Client: A lone tryptophan sits on a strand at this site, beside a helical stretch rich in charged residues. The target is a MoaD/ThiS family protein from Thermogladius calderae: MRVRVFFVGEAASIFGRRFVDVEFDEEEVELRRLVEKLREFESYRRLEERLNLVWFLVGDLQAAPTTRLRDGDVVTVMPPLYEGG

My starting binder is this nanobody: QVQLVESGGGLVQAGGSLRLSCAASGSISSDYRMGWYRQAPGKERELVAAIYSSGVPDYADSVKGRFTISRDNAKNTVYLQMNSLKPEDTAVYYCNFRAFIWGPGPILSTDYWGKGTPVTVSS

In silico complex, binder last:
């Protein structure tokens, strides 16, 4: 299965790309598995080093570590700074 | 709370080796990153090497091929083997434990720091 991960705001600036595609052998995985995969990217490790709070959306919904991901899902990585505005 | 006990360090000649240890105790999260930062006088603290609870390592470019980070899960301890040491490696080395806390929405991270271990590499 394959998911597309977008980065927005400060997260995009630190990561240096707007998105990456991440593949798994399984048909369904939990969000925590995606985060472990993202840590294989040096730019994601720099992002986690500089930000002490990161939000995840799956589609338009706020996600938890046990949120299931399936083929074609879109995940958004958001920085902590601004939620309204 | 996480407590860190550092050991190792000291004075060594260029080309020599040192091994640093850092043991974590207390409320150890299942999702974490543990390793070392270093700070030389007049310079900013910089990452040296770290390892995630998953086993993924992270090295600064300046130490790749010379330093090796490893983990003993049974002891919640990480080790930094520093080989082929150079005078520019001279710094205070701080053990860092970064806990990743999954809330109902965000992942929060919290850092714990050791007191620092001086390393001096003489030419």
């Amino acid at each position: 299965m394959r998911v597309r991960v977008f980065f927005v705001g400060e997260a995009a600036s630190i990561f240096g790309r707007r998105f990456v595609d991440v593949e798994f052998d399984e048909e369904e995985v939990e969000l925590r598995r995606l985060v472990e995969k993202l840590r294989e990217f040096e730019s994601y490790r720099r992002l986690e080093e500089r930000l002490n709070l990161v939000w995840f959306l799956v589609g338009d919904l706020q996600a938890a570590p046990t949120t299931r991901l399936r083929d074609g899902d879109v995940v958004t990585v958001m920085p902590p700074l601004y939620e309204g505005g | 709370q996480v407590q860190l006990v550092e050991s190792g360090g000291g004075l060594v000649q260029a080309g020599g080796s040192l091994r640093l240890s850092c043991a974590a105790s207390g409320s150890i999260s299942s999702d974490y990153r543990m390793g070392w930062y270093r700070q030389a006088p007049g310079k900013e603290r910089e990452l040296v090497a770290a390892i995630y609870s998953s086993g993924v390592p992270d090295y600064a470019d300046s130490v790749k091929g010379r330093f090796t980070i490893s983990r003993d899960n049974a002891k919640n301890t990480v080790y930094l083997q520093m080989n082929s040491l150079k005078p520019e490696d001279t710094a205070v080395y701080y053990c860092n434990f970064r806990a990743f806390i999954w809330g109902p929405g965000p992942i929060l991270s919290t850092d714990y720091w050791g007191k620092g271990t001086p390393v001096t590499v003489s030419s």

Consultant: Its CDR3 lies along that strand, while CDR1, CDR2 and some framework residues face the charges. All structures and binding outcomes here are predictions, with no experiment behind them.

Client: The first trial is I107L, in CDR3. Binder Ile107 touches target Val35 and Phe56, and shares a backbone hydrogen bond with Val54. Does the substitution make the association less stable?

Consultant: No, the predicted association becomes more stable, making this the current lead. Leu107 keeps the hydrogen bond and the Phe56 contact, and binder Trp102 now reaches target Phe56 too. Moving the side-chain branch outward may let these hydrophobic groups fit together better.

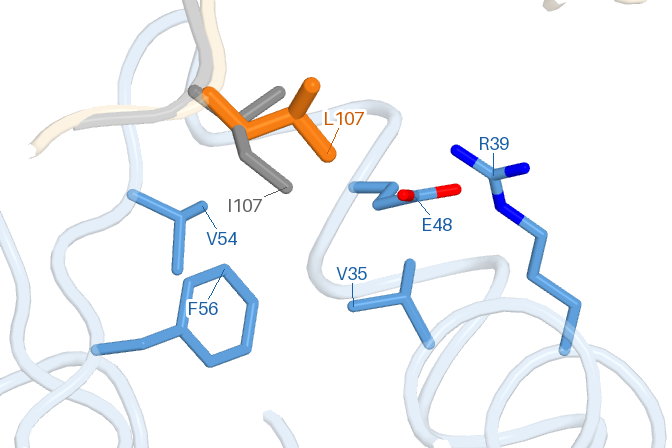
I107L, with the old side chain gray, the new one orange, and target residues including Val35, Val54 and Phe56 blue. Here and below, any dashes link polar atoms that lie close in one sampled model; the text follows the consensus of the predictions, so the two can differ.

Client: Nearby, binder Gly105 only grazes target Trp55, Gln62 and Ala63. What's the likely effect of G105D?

Consultant: Likely a loss in predicted binding. Aspartate rests against target Trp55 and Gln62, but the loop may need glycine's small size or backbone freedom more than added contact.

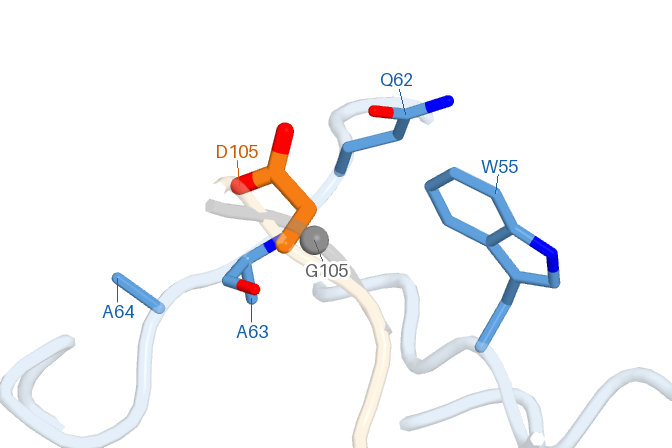
G105D beside target Trp55, Gln62 and Ala63.

Client: I need a binder at least as good as the current lead. W102Y replaces the CDR3 tryptophan lying against target Leu31, Val35, Phe56 and Pro65. Does it clear that bar?

Consultant: No, it is predicted to fall far short. Tyrosine touches target Arg32 and Pro65 but loses the others. Its smaller, more polar ring probably cannot cover this hydrophobic patch.

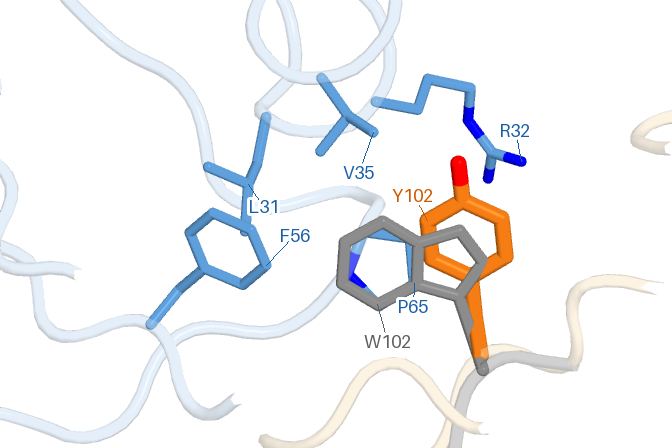
W102Y with target Leu31, Arg32, Val35, Phe56 and Pro65.

Client: In CDR2, Asp58 forms salt bridges with target Arg45 and Arg46, though it sits near the like-charged Glu49. Does D58F destabilize the complex?

Consultant: Yes, the modelled complex becomes less stable. Phenylalanine still leans on target Arg45, but losing the salt bridges apparently outweighs any relief from repulsion.

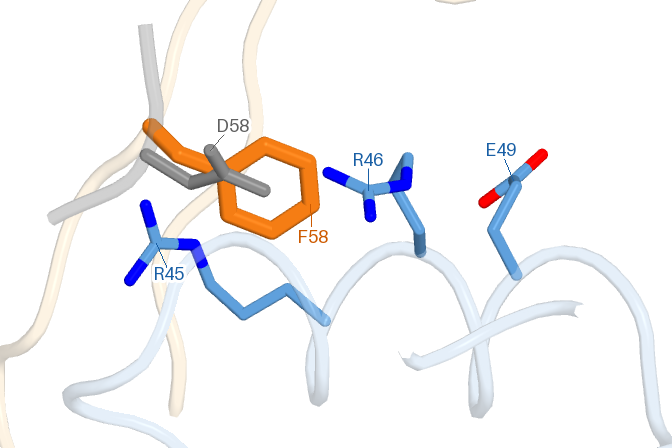
D58F with target Arg45, Arg46 and Glu49.

Client: What should I expect from R33Y with G105A? Arg33, in CDR1, pairs with target Glu49 close to the positive Arg46, while binder Gly105 skims the Trp55 area.

Consultant: Expect a loss in binding. Tyr33 has no lasting target contact, and Ala105 meets target Trp55 and Gln62. The lost salt bridge, the lost glycine or both could be responsible.

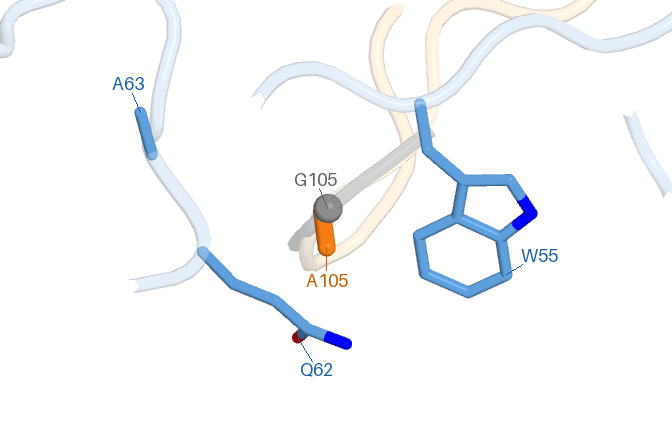
G105A near target Trp55, Gln62 and Ala63.

Client: G105V alone replaces that same lightly touching glycine. Does it at least match the current lead?

Consultant: No, its predicted binding falls short. Valine also contacts target Trp55 and Gln62. Since charged and nonpolar replacements both lose ground, I infer that having a side chain here is itself the problem.

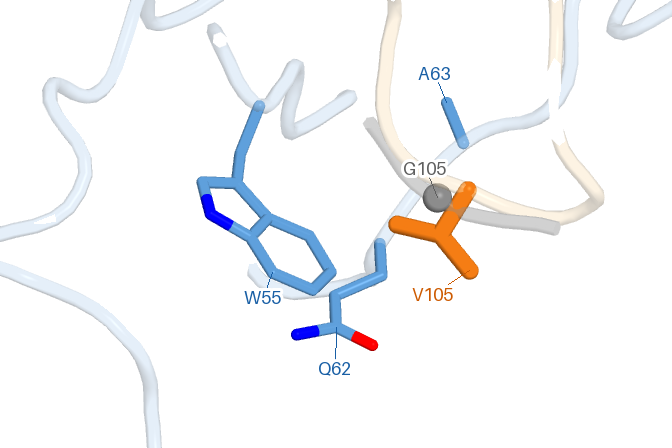
G105V alongside target Trp55, Gln62 and Ala63.

Client: Ser109, in CDR3, bonds backbone to backbone with target Asn52. Does S109L weaken the association?

Consultant: Yes, the computed association weakens. Leucine keeps that bond and adds contact with target Glu48, Asn52 and Leu53, while binder Arg33 loses its packing against target Glu49. The contacts don't clearly explain the loss.

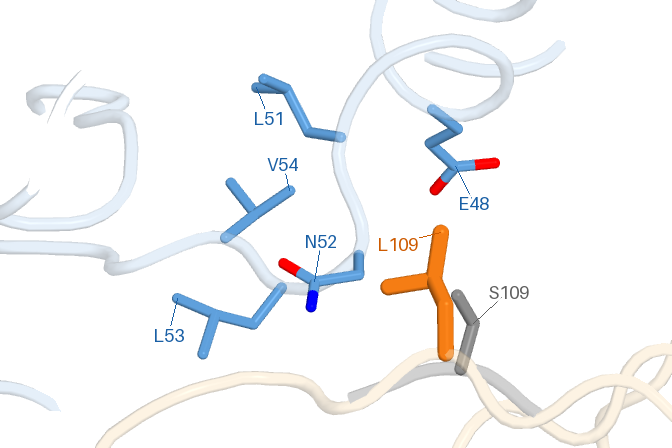
S109L with target Glu48, Asn52 and Leu53.

Client: D31S comes together with L107F. Asp31, in CDR1, forms a salt bridge with target Arg39, and binder Leu107 meets target Val54 and Phe56. What's the likely effect?

Consultant: A large predicted loss. The binder can no longer be placed reliably, so its new contacts are unknown. Either the missing charge or the bulkier ring might be at fault.

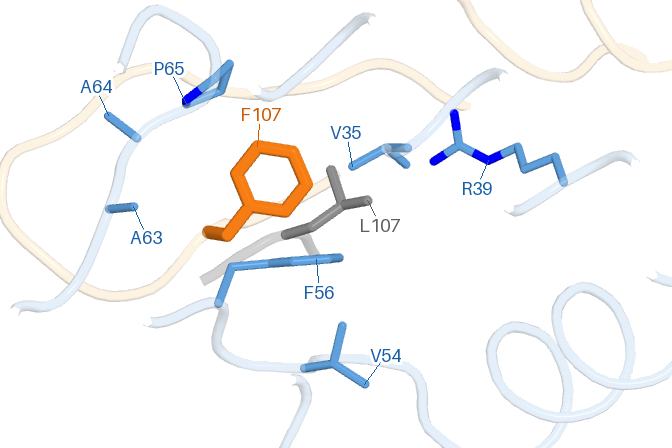
L107F with target Val35, Val54 and Phe56.

Client: Arg98, in CDR3, hydrogen-bonds to target Asn52 and the Glu48 backbone, and lies against Glu49. Does R98Y clear my bar?

Consultant: No, it misses by a wide margin in the predictions. The binder sits differently, with Tyr98 touching target Arg39 and hydrogen-bonding to Glu48. Arginine's reach and hydrogen-bond donors may help set the original orientation.

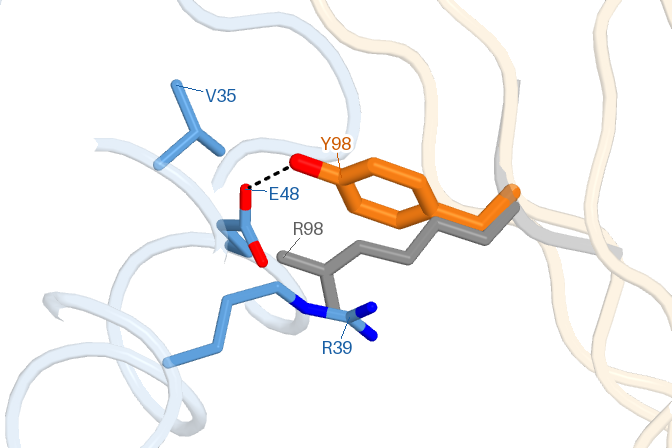
R98Y, with the old binder laid onto the new pose, near target Val35, Arg39 and Glu48.

Client: Next come P57V and L107D together. Pro57, in CDR2, brushes target Arg45, while binder Leu107 holds the target strand at Val54 and Phe56. Is the complex less stable?

Consultant: Yes, much less stable as modelled. Val57 remains peripheral, while Asp107 loses both strand contacts and just grazes target Leu53. A charge in hydrophobic surroundings is the likelier cause, though the substitutions aren't separated.

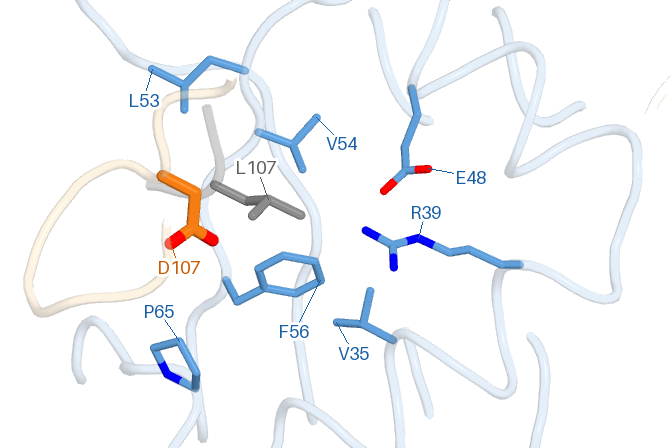
L107D among target Leu53, Val54 and Phe56.

Client: Leu108, in CDR3, rests on target Leu53. What is L108G likely to do?

Consultant: Likely no real change in predicted binding, so the current lead stays. Glycine makes only glancing contact with target Asn52 and Leu53, suggesting that the leucine side chain contributes little.

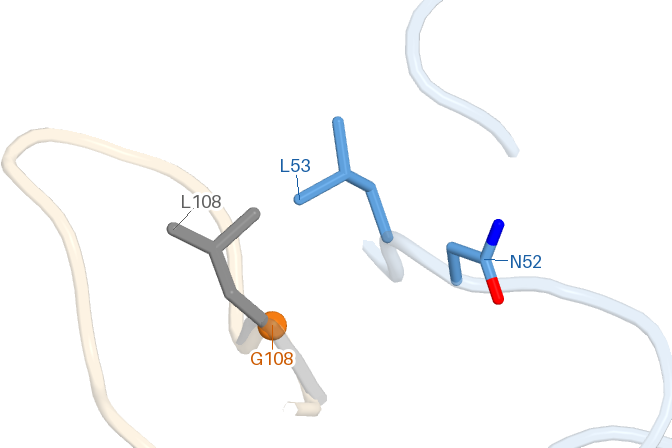
L108G beside target Asn52 and Leu53.

Client: D31T alone replaces the binder aspartate paired with target Arg39. Is that variant at least as good as the current lead?

Consultant: No, it is predicted to be far worse, with no dependable binding arrangement. Threonine is polar but neutral, so the salt bridge probably acts as an anchor. That also fits the trial with serine here.

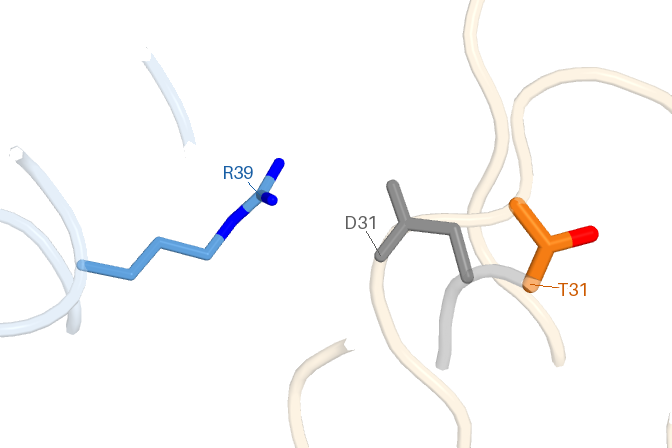
D31T with target Arg39.

Client: P106V and S109F both change CDR3. Pro106 contacts target Leu53 and Trp55, and Ser109 has its backbone bond to target Asn52. Does the pair destabilize the association?

Consultant: No, predicted stability rises, and both join the current lead. Val106 keeps proline's partners, while Phe109 keeps the bond and spreads across target Glu48 and Leu51 through Val54. Binder Gly105 gains backbone hydrogen bonds with target Phe56 and Ala63. Valine may favor strand pairing, and the flat ring may fit where leucine didn't, but neither earns sole credit.

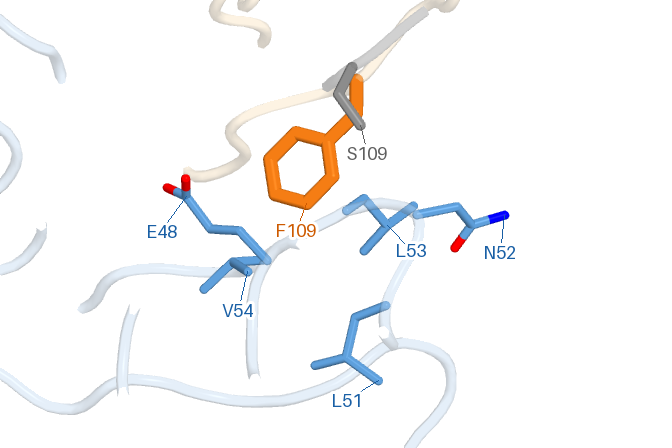
S109F with target Glu48 and Leu51 through Val54.

Client: What's the likely effect of P57T with L108T? Binder Pro57 hardly reaches target Arg45, and binder Leu108 sits against target Leu53.

Consultant: Computed binding is about the same, so neither is kept. Thr57 brushes target Arg45, and Thr108 skims target Asn52 and Leu53. Both positions seem tolerant, even though some contacts elsewhere disappear.

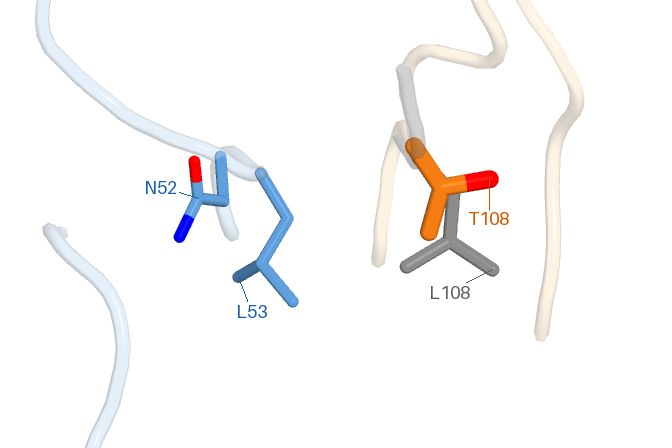
L108T beside target Asn52 and Leu53.

Client: Ile101, in CDR3, has no persistent contact with the target. Does I101P meet the standard of the current lead?

Consultant: Yes, and it surpasses it in predicted binding, so it is carried forward. Proline makes no stable contact either, and some are lost elsewhere, including binder Phe109's backbone bond to target Asn52. Contacts don't explain the gain, but proline may stiffen the loop in a useful shape.

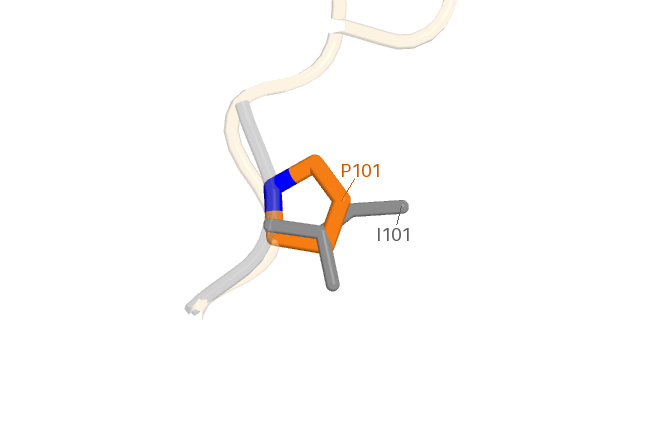
I101P, with no target residue close enough to be drawn.

Client: Binder Phe109 now covers target Glu48, Leu51, Asn52 and Leu53. Does F109G make the association less stable?

Consultant: Yes, far less stable by prediction. Glycine restores the backbone bond to target Asn52 but gives up the ring's packing, which suggests that the packing matters more.

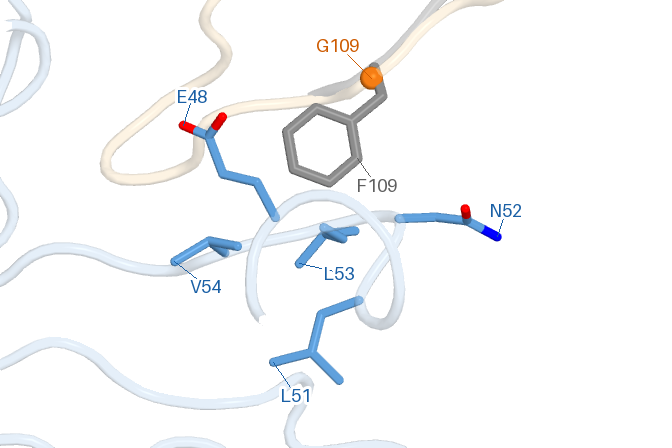
F109G with target Glu48, Leu51, Asn52 and Leu53.

Client: Which design comes out best overall?

Consultant: The one combining I101P, P106V, I107L and S109F. Its interface is confidently modelled, and its predicted binding is far better than the starting design's. Its sequence is: QVQLVESGGGLVQAGGSLRLSCAASGSISSDYRMGWYRQAPGKERELVAAIYSSGVPDYADSVKGRFTISRDNAKNTVYLQMNSLKPEDTAVYYCNFRAFPWGPGVLLFTDYWGKGTPVTVSS

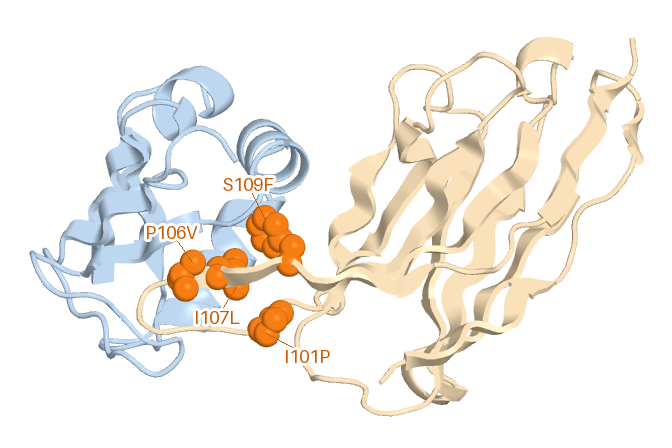
The final complex, with the target pale blue, the binder pale orange, and side chains that differ from the start as orange spheres.

Client: So what does this target want from a binder?

Consultant: The predictions favor a CDR3 that pairs its backbone with the target strand at Val54 and Phe56 and surrounds it with well-fitted hydrophobic side chains. On the binder, that means tryptophan at 102, leucine at 107 and glycine at 105, plus phenylalanine at 109, accompanied here by valine at 106. Proline at 101 appears to help indirectly, while 108 and probably 57 allow some variety.

On the helical stretch, they favor complementary charges: binder Asp31 facing target Arg39, and binder Asp58 facing target Arg45 and Arg46. Binder Arg98 adds a hydrogen bond to the target's Glu48 backbone.

They argue against neutralizing those aspartates, replacing Arg98, shrinking the rings at 102 or 109, adding a side chain at 105, and probably putting a charge at 107. Extra contact alone is no guarantee of better predicted binding.